The target was the transcriptional regulator MraZ from Micropruina.

Target sequence: MFLGTHTPKLDDKGRFFLPAKFREELNGGLVITRQPERCLGIFTPVAYQAAADRMMSASSGLAKVRSQQRMFASGAESSAPDGQGRISVPEHLRRYAGLQREVVVIGALDHIEVWDAEAWATYAAAQEEAFAELDDEEYGAG

Starting binder sequence: QELSSFDISSLIEDVDNEEEAEELLLQIASRYFSEVKKSGGDEDSQEKLYRFKNAFKIISEKISKKLREKQ

All structures and effects on binding described here were computed, and none was measured.

Trial 1 introduced p.Tyr50Lys, p.Phe56Ile and p.Ser60Gln into the starting binder, and predicted binding was weaker. All lay in the binder's third helix. Tyr50 had hydrogen-bonded to target Glu37 and Tyr123, whereas lysine only grazed Glu37. Ile56 kept the phenylalanine's contact with target Leu109 but not with target Leu3. Gln60 traded the serine's hydrogen bonds to target Thr5 for bonds to the backbone of Gly4 and Gly107, and the binder shifted. Any of these swaps could have contributed, and the starting design remained the parent.

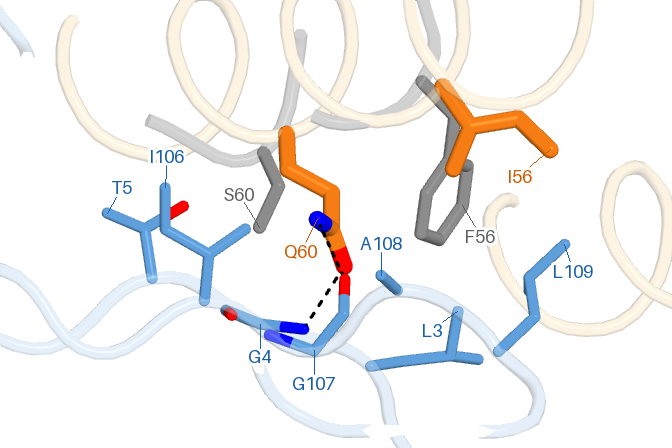
Binder p.Ser60Gln and p.Phe56Ile near target Leu3, Gly4, Thr5, Gly107 and Leu109, with old side chains gray, new ones orange and target residues blue. The close-ups each come from a single predicted structure, whose polar contacts are dashed; the text counts only contacts that most of the models share.

Trial 2 combined p.Glu2Gly and p.Ser5Gly and gave stronger predicted binding. Neither position, in the binder's N-terminal loop, touched the target consistently before or after. Glycine frees the backbone, and the first swap also removed a negative charge, but the contacts did not explain the gain. This variant became the parent.

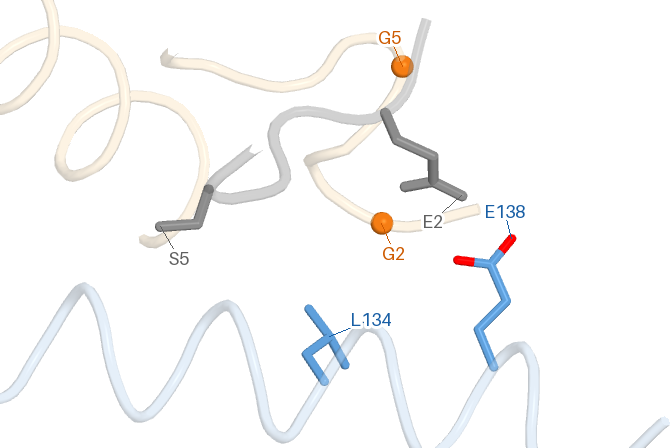
Binder p.Glu2Gly and p.Ser5Gly near target Leu134 and Glu138, with the old binder laid onto the new pose.

In trial 3, p.Lys57His and p.Arg68Lys made predicted binding much weaker. The parent's Lys57, in the third helix, lay against target Ile106, Ala108, Glu113 and Trp120 and formed a salt bridge with Glu113, while Arg68 only brushed target Thr7. The variant could not be placed reliably. Histidine is shorter than lysine and mostly uncharged, so position 57 was the likelier cause.

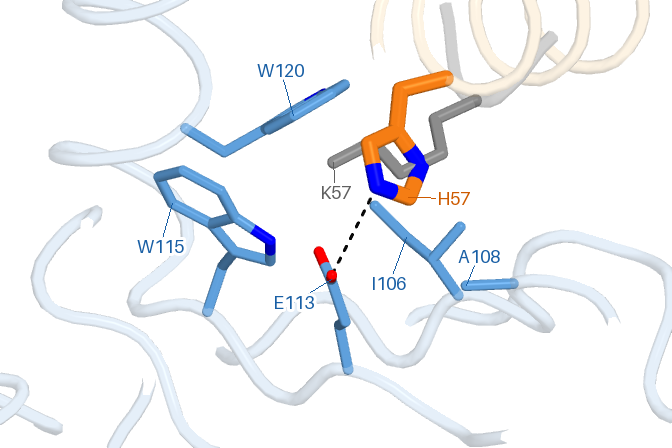
Binder p.Lys57His with target Ile106, Ala108, Glu113 and Trp120.

Trial 4 tested p.Glu22Asp, p.Lys53Glu and p.Ser60Arg, and predicted binding fell sharply. No dependable complex emerged. In the parent, Glu22 of the second helix had made only marginal contact with target Lys21, but Lys53 had formed a salt bridge with target Asp110 and Ser60 had hydrogen-bonded to Thr5. Like charges facing each other at Asp110, or a bulky arginine crowding Thr5, could have disrupted the interface.

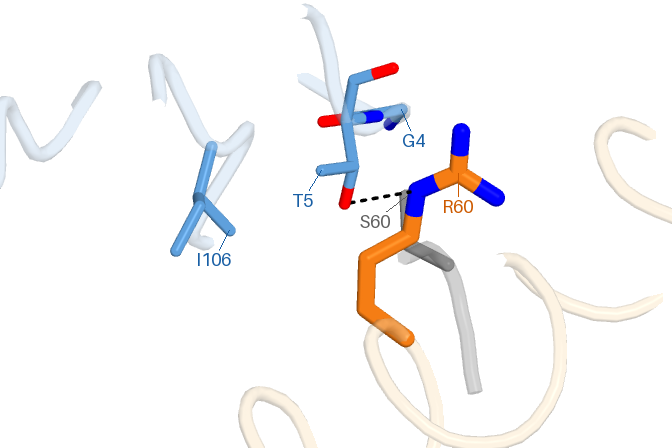
Binder p.Ser60Arg beside target Gly4, Thr5 and Ile106.

With p.Glu22Ile, p.Ala29Val and p.Phe56Ile, trial 5 also gave far weaker predicted binding. In the second helix, Ile22 and Val29 gained nonpolar contacts with target Leu3 and Met1, respectively. Ile56, however, scarcely reached target Leu3 and Leu109, which the phenylalanine ring had covered. The binder moved, its Tyr32 leaving Leu109 and its Glu61 leaving Thr5. Added hydrophobic contact evidently did not make up for these losses.

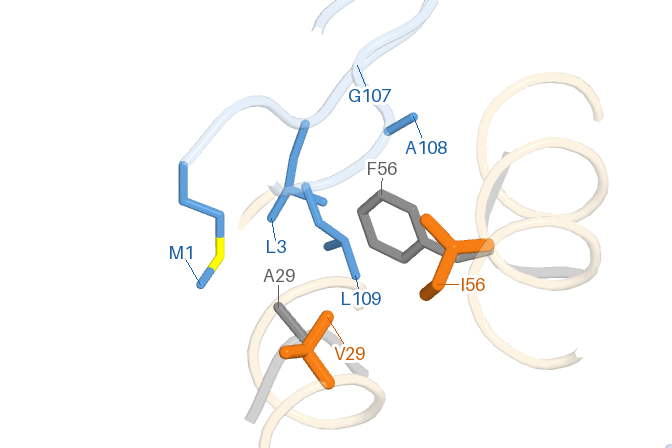
Binder p.Phe56Ile and p.Ala29Val with target Met1, Leu3 and Leu109.

Trial 6 made the swaps p.Tyr32Asp, p.Ala55Val and p.Phe56Glu. Predicted binding was much weaker, and the binder's placement was uncertain. Tyr32, in the second helix, and Phe56 had both rested on target Leu109, and Ala55 had touched target Phe131. Replacing aromatic rings with carboxylates probably spoiled the hydrophobic contact, since charged groups are costly to bury against leucine; the valine's effect could not be separated.

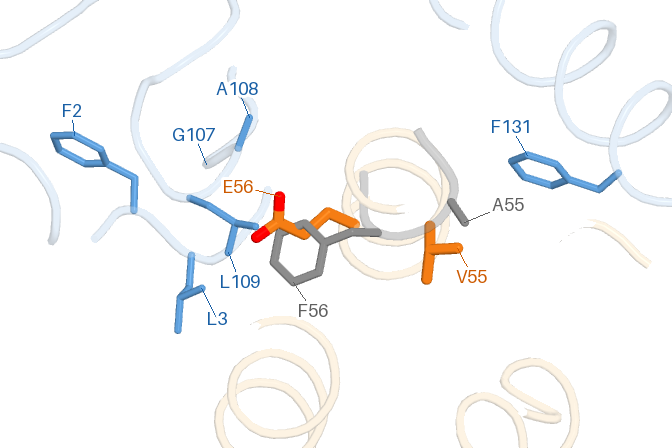
Binder p.Phe56Glu and p.Ala55Val near target Leu3, Leu109 and Phe131, with the variant laid onto the parent's pose.

Trial 7 paired p.Leu26Arg with p.Arg51Lys and p.Glu61Arg, and the prediction was for weaker binding. Arg26 kept the leucine's contact with target Leu3, but Lys51 lost the arginine's contact with target Leu134. Glu61 had lain against target Thr5 and Trp120, its backbone bonded to Thr5. Arg61 retained Trp120 but otherwise turned to Ala124 and a salt bridge with Glu128. The binder shifted, and its Ser64 lost a hydrogen bond to the Thr5 backbone. Loosening around Thr5 may have outweighed the new salt bridge.

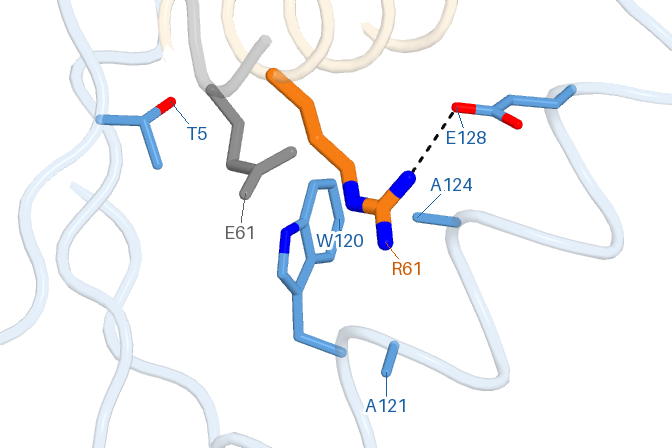
Binder p.Glu61Arg among target Thr5, Trp120, Ala124 and Glu128.

In trial 8, p.Val36Met, p.Asn54Thr and p.Glu61Tyr strengthened predicted binding. Position 36 made no lasting target contact with either residue. Thr54 gave up the asparagine's hydrogen bonds to target Tyr123 and Gln127 and instead nestled against both, as well as Phe131. Tyr61 preserved the backbone bond to Thr5 and the contacts with Thr5 and Trp120, and also reached target Val104. An aromatic ring plausibly suited this largely nonpolar patch better than a carboxylate, although no swap was tested alone. Binder Lys53 also gained a hydrogen bond to the backbone of target Ala108. The variant became the parent, carrying these swaps along with both glycines.

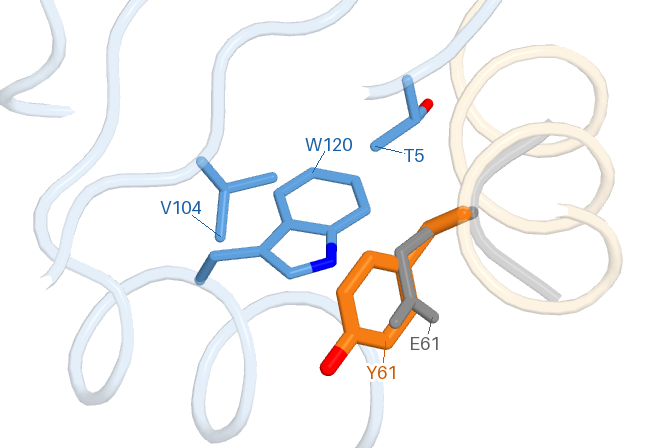
Binder p.Glu61Tyr with target Thr5, Val104 and Trp120.

Trial 9 applied p.Lys53Gln and p.Ser64Thr to the new parent and yielded weaker predicted binding. Gln53 kept the bond to the Ala108 backbone, but replaced the salt bridge to target Asp110 with a neutral hydrogen bond and no longer lay against Ala108 and Leu109. Further along the same helix, Thr64 still touched target Thr5 but lacked the serine's bond to its backbone. Both swaps were conservative, yet each gave up a specific polar interaction.

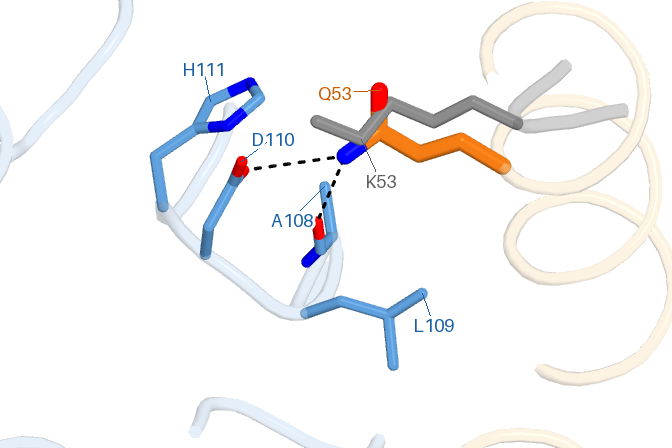
Binder p.Lys53Gln beside target Ala108, Leu109 and Asp110.

Trial 10 comprised p.Phe33Tyr, p.Gln46Leu and p.Ser60Gln; binding was predicted to be weaker. Tyr33, in the second helix, held on to target Met1 but lost Leu109, and Leu46, previously without target contact, only skimmed target Arg54 and Ala58. Gln60 again left Thr5 for the backbone of Gly4 and Gly107, and binder Lys53 lost its bond to Ala108. The recurrence suggested that glutamine's alternative bonds were a poor substitute for those of serine.

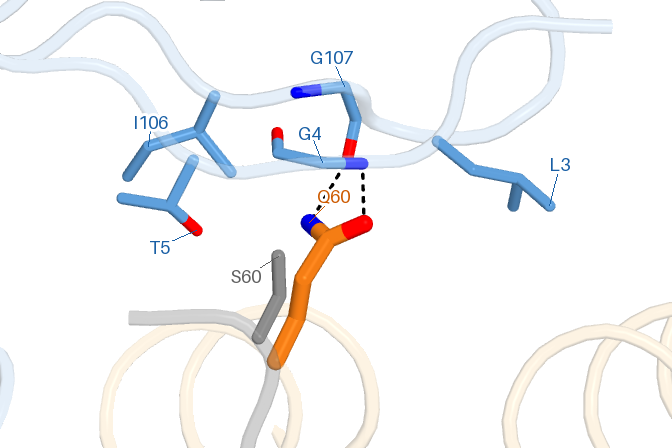
Binder p.Ser60Gln with target Leu3, Gly4, Thr5 and Gly107.

Trial 11 joined p.Thr54Phe to p.Ser60Gln, and predicted binding weakened greatly. Phe54 touched target Tyr123 and Gln127 but, unlike threonine, not Phe131, while Gln60 once more bonded to Gly4 and Gly107 instead of Thr5. The binder was displaced, and its Tyr50 lost contact with target Glu37 and the hydrogen bond to Tyr123. Larger side chains at both sites may have prevented the third helix from seating as before.

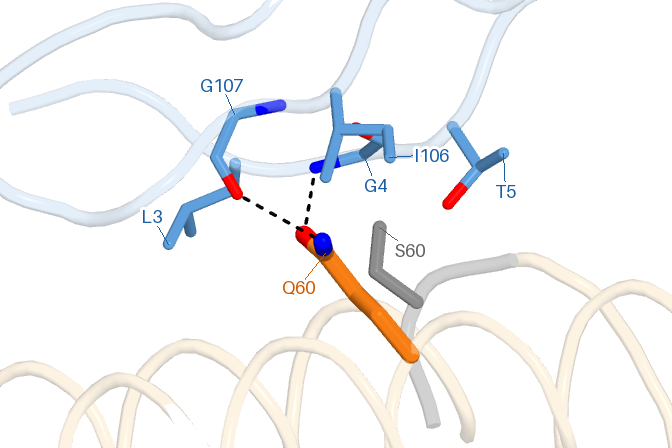
Binder p.Ser60Gln near target Gly4, Thr5, Ile106 and Gly107.

In trial 12, p.Glu35Gln, p.Lys48Arg and p.Lys53Gln led to weaker predicted binding. Binder positions 35 and 48 stayed out of regular contact with the target. Gln53 behaved as in trial 9, hydrogen-bonding to Ala108 and Asp110 without the lysine's salt bridge or close nonpolar fit. As the only swap at the interface, it strengthened the inference that a positive charge was preferred opposite Asp110.

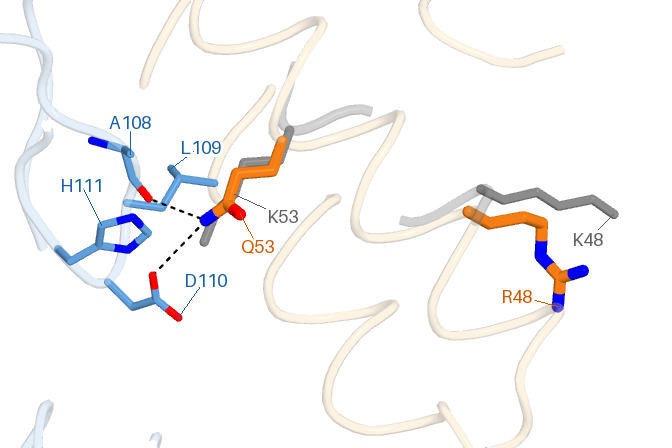
Binder p.Lys53Gln and p.Lys48Arg, with target Ala108, Leu109 and Asp110.

Trial 13 carried p.Glu18Lys, p.Ala29Val and p.Lys62Asp and was predicted to bind more weakly. Position 18 remained clear of the target. Val29 settled against target Leu109, which alanine had only grazed, but binder Phe33 lost its own contact there. In the third helix, Asp62 replaced a salt bridge to target Glu128 with a close approach of like charges, a plausible source of the decline.

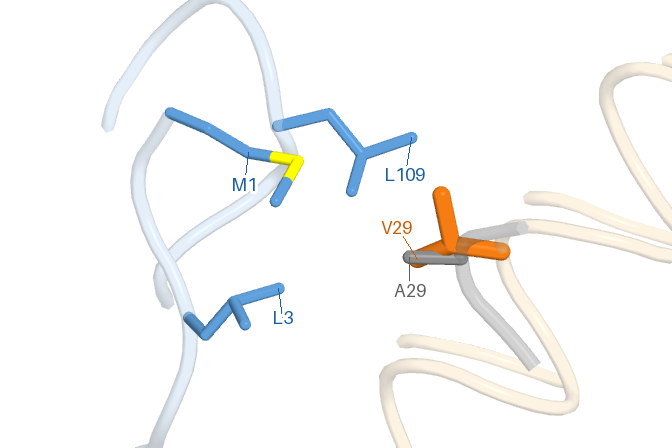
Binder p.Ala29Val with target Met1, Leu3 and Leu109.

The swaps in trial 14, p.Arg51Ser and p.Lys57Glu, reduced predicted binding. Ser51 kept little of the arginine's contact with target Phe131. Glu57 still lay against target Ile106 and Trp120, but now presented a negative charge to Glu113. Binder Lys53 took up a salt bridge with Glu113 while losing its bond to Ala108 and its contact with Leu109. This rearrangement was consistent with Glu113 favoring a positive partner.

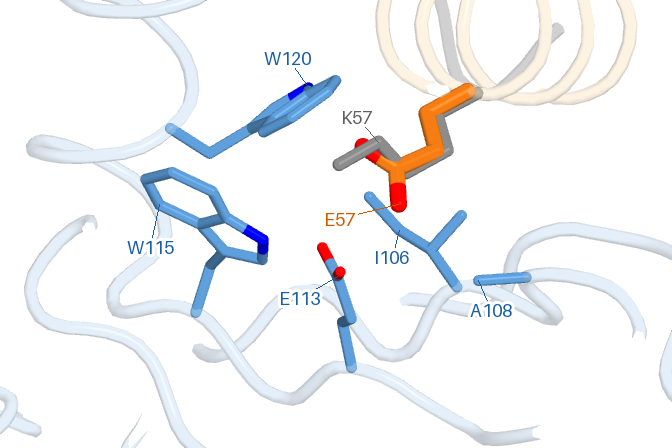
Binder p.Lys57Glu among target Ile106, Ala108, Glu113 and Trp120.

Trial 15 combined p.Lys53Gln, p.Lys57Phe and p.Lys62Pro. Predicted binding was far weaker, and no trustworthy arrangement of the complex was found. The swaps removed the lysines paired with target Asp110, Glu113 and Glu128, respectively. Proline, which lacks a backbone amide hydrogen, may also have distorted the third helix.

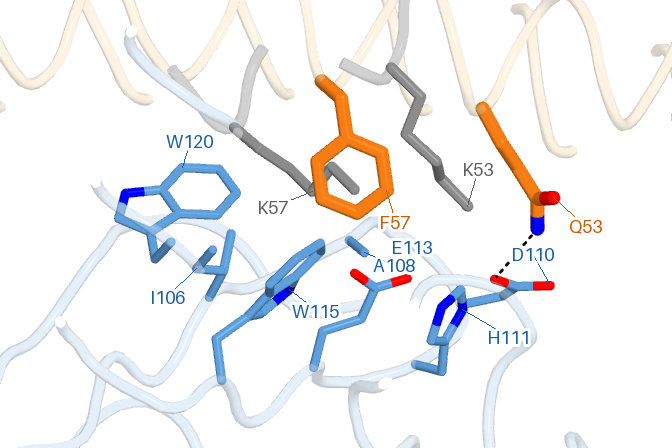
Binder p.Lys57Phe and p.Lys53Gln near target Ile106, Asp110, Glu113 and Trp120.

In trial 16, p.Leu3Asn and p.Phe33Ile left predicted binding essentially unchanged. The binder's Leu3, in its N-terminal loop, had touched target Glu128 and Phe131, whereas asparagine made no persistent contact. Ile33 lost target Leu109 and only brushed Met1, and binder Ala55 regained contact with Phe131. The lost contacts were apparently dispensable or compensated, and the parent was retained.

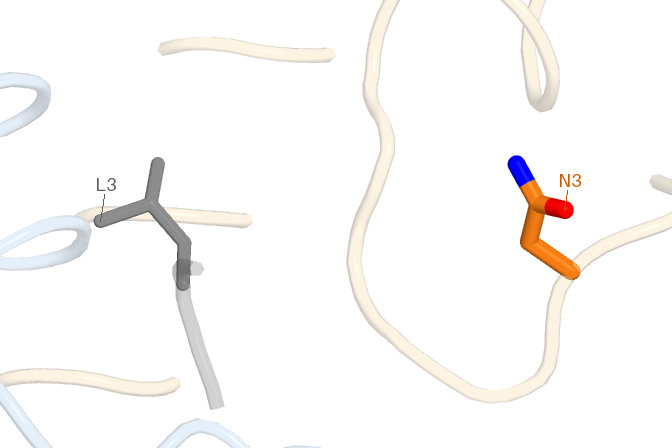
Binder p.Leu3Asn, with the old binder laid onto the new pose and no target residue near enough to be drawn.

The best design was therefore the variant from trial 8, carrying p.Glu2Gly, p.Ser5Gly, p.Val36Met, p.Asn54Thr and p.Glu61Tyr. Its predicted binding was much stronger than that of the starting binder, and its interface was modelled with confidence.

Final binder sequence: QGLSGFDISSLIEDVDNEEEAEELLLQIASRYFSEMKKSGGDEDSQEKLYRFKTAFKIISYKISKKLREKQ

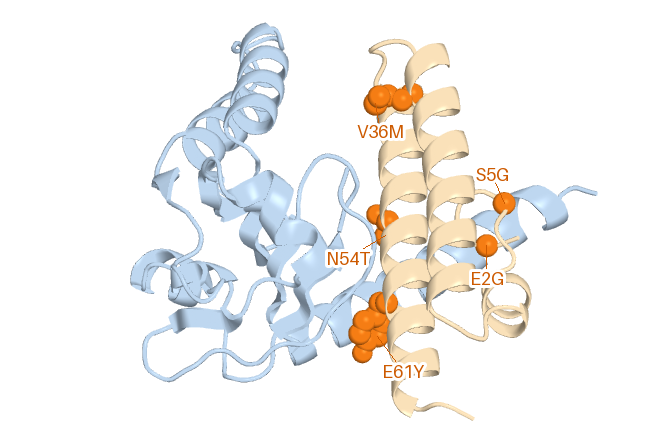
The whole final complex, with the target pale blue, the binder pale orange and side chains that differ from the start shown as orange spheres.

Taken together, the predictions favored an interface carried by the binder's third helix, although every preference was inferred from swaps made in combination. Lysines at binder positions 53, 57 and 62 suited target Asp110, Glu113 and Glu128, with the long chain of Lys57 also lying against Ile106 and Trp120. Small serines at 60 and 64 supplied hydrogen bonds to target Thr5. Aromatic residues were favored at 56, over target Leu3 and Leu109, and at 61, against Val104 and Trp120, with Tyr32 adding cover for Leu109. Tyr50 bonded to target Glu37 and Tyr123, while compact Thr54 and long Arg51 met Phe131. Binder positions 3 and 33 appeared more tolerant, and the N-terminal glycines were favored for unclear reasons.

The predictions argued against neutralizing or reversing the interface lysines, enlarging Ser60, placing a bulky ring at 54, replacing Phe56 with a smaller or acidic residue, and putting proline in the third helix. New contacts generally did not improve predicted binding when they came at the cost of the existing salt bridges or the hydrogen bonds to target Thr5.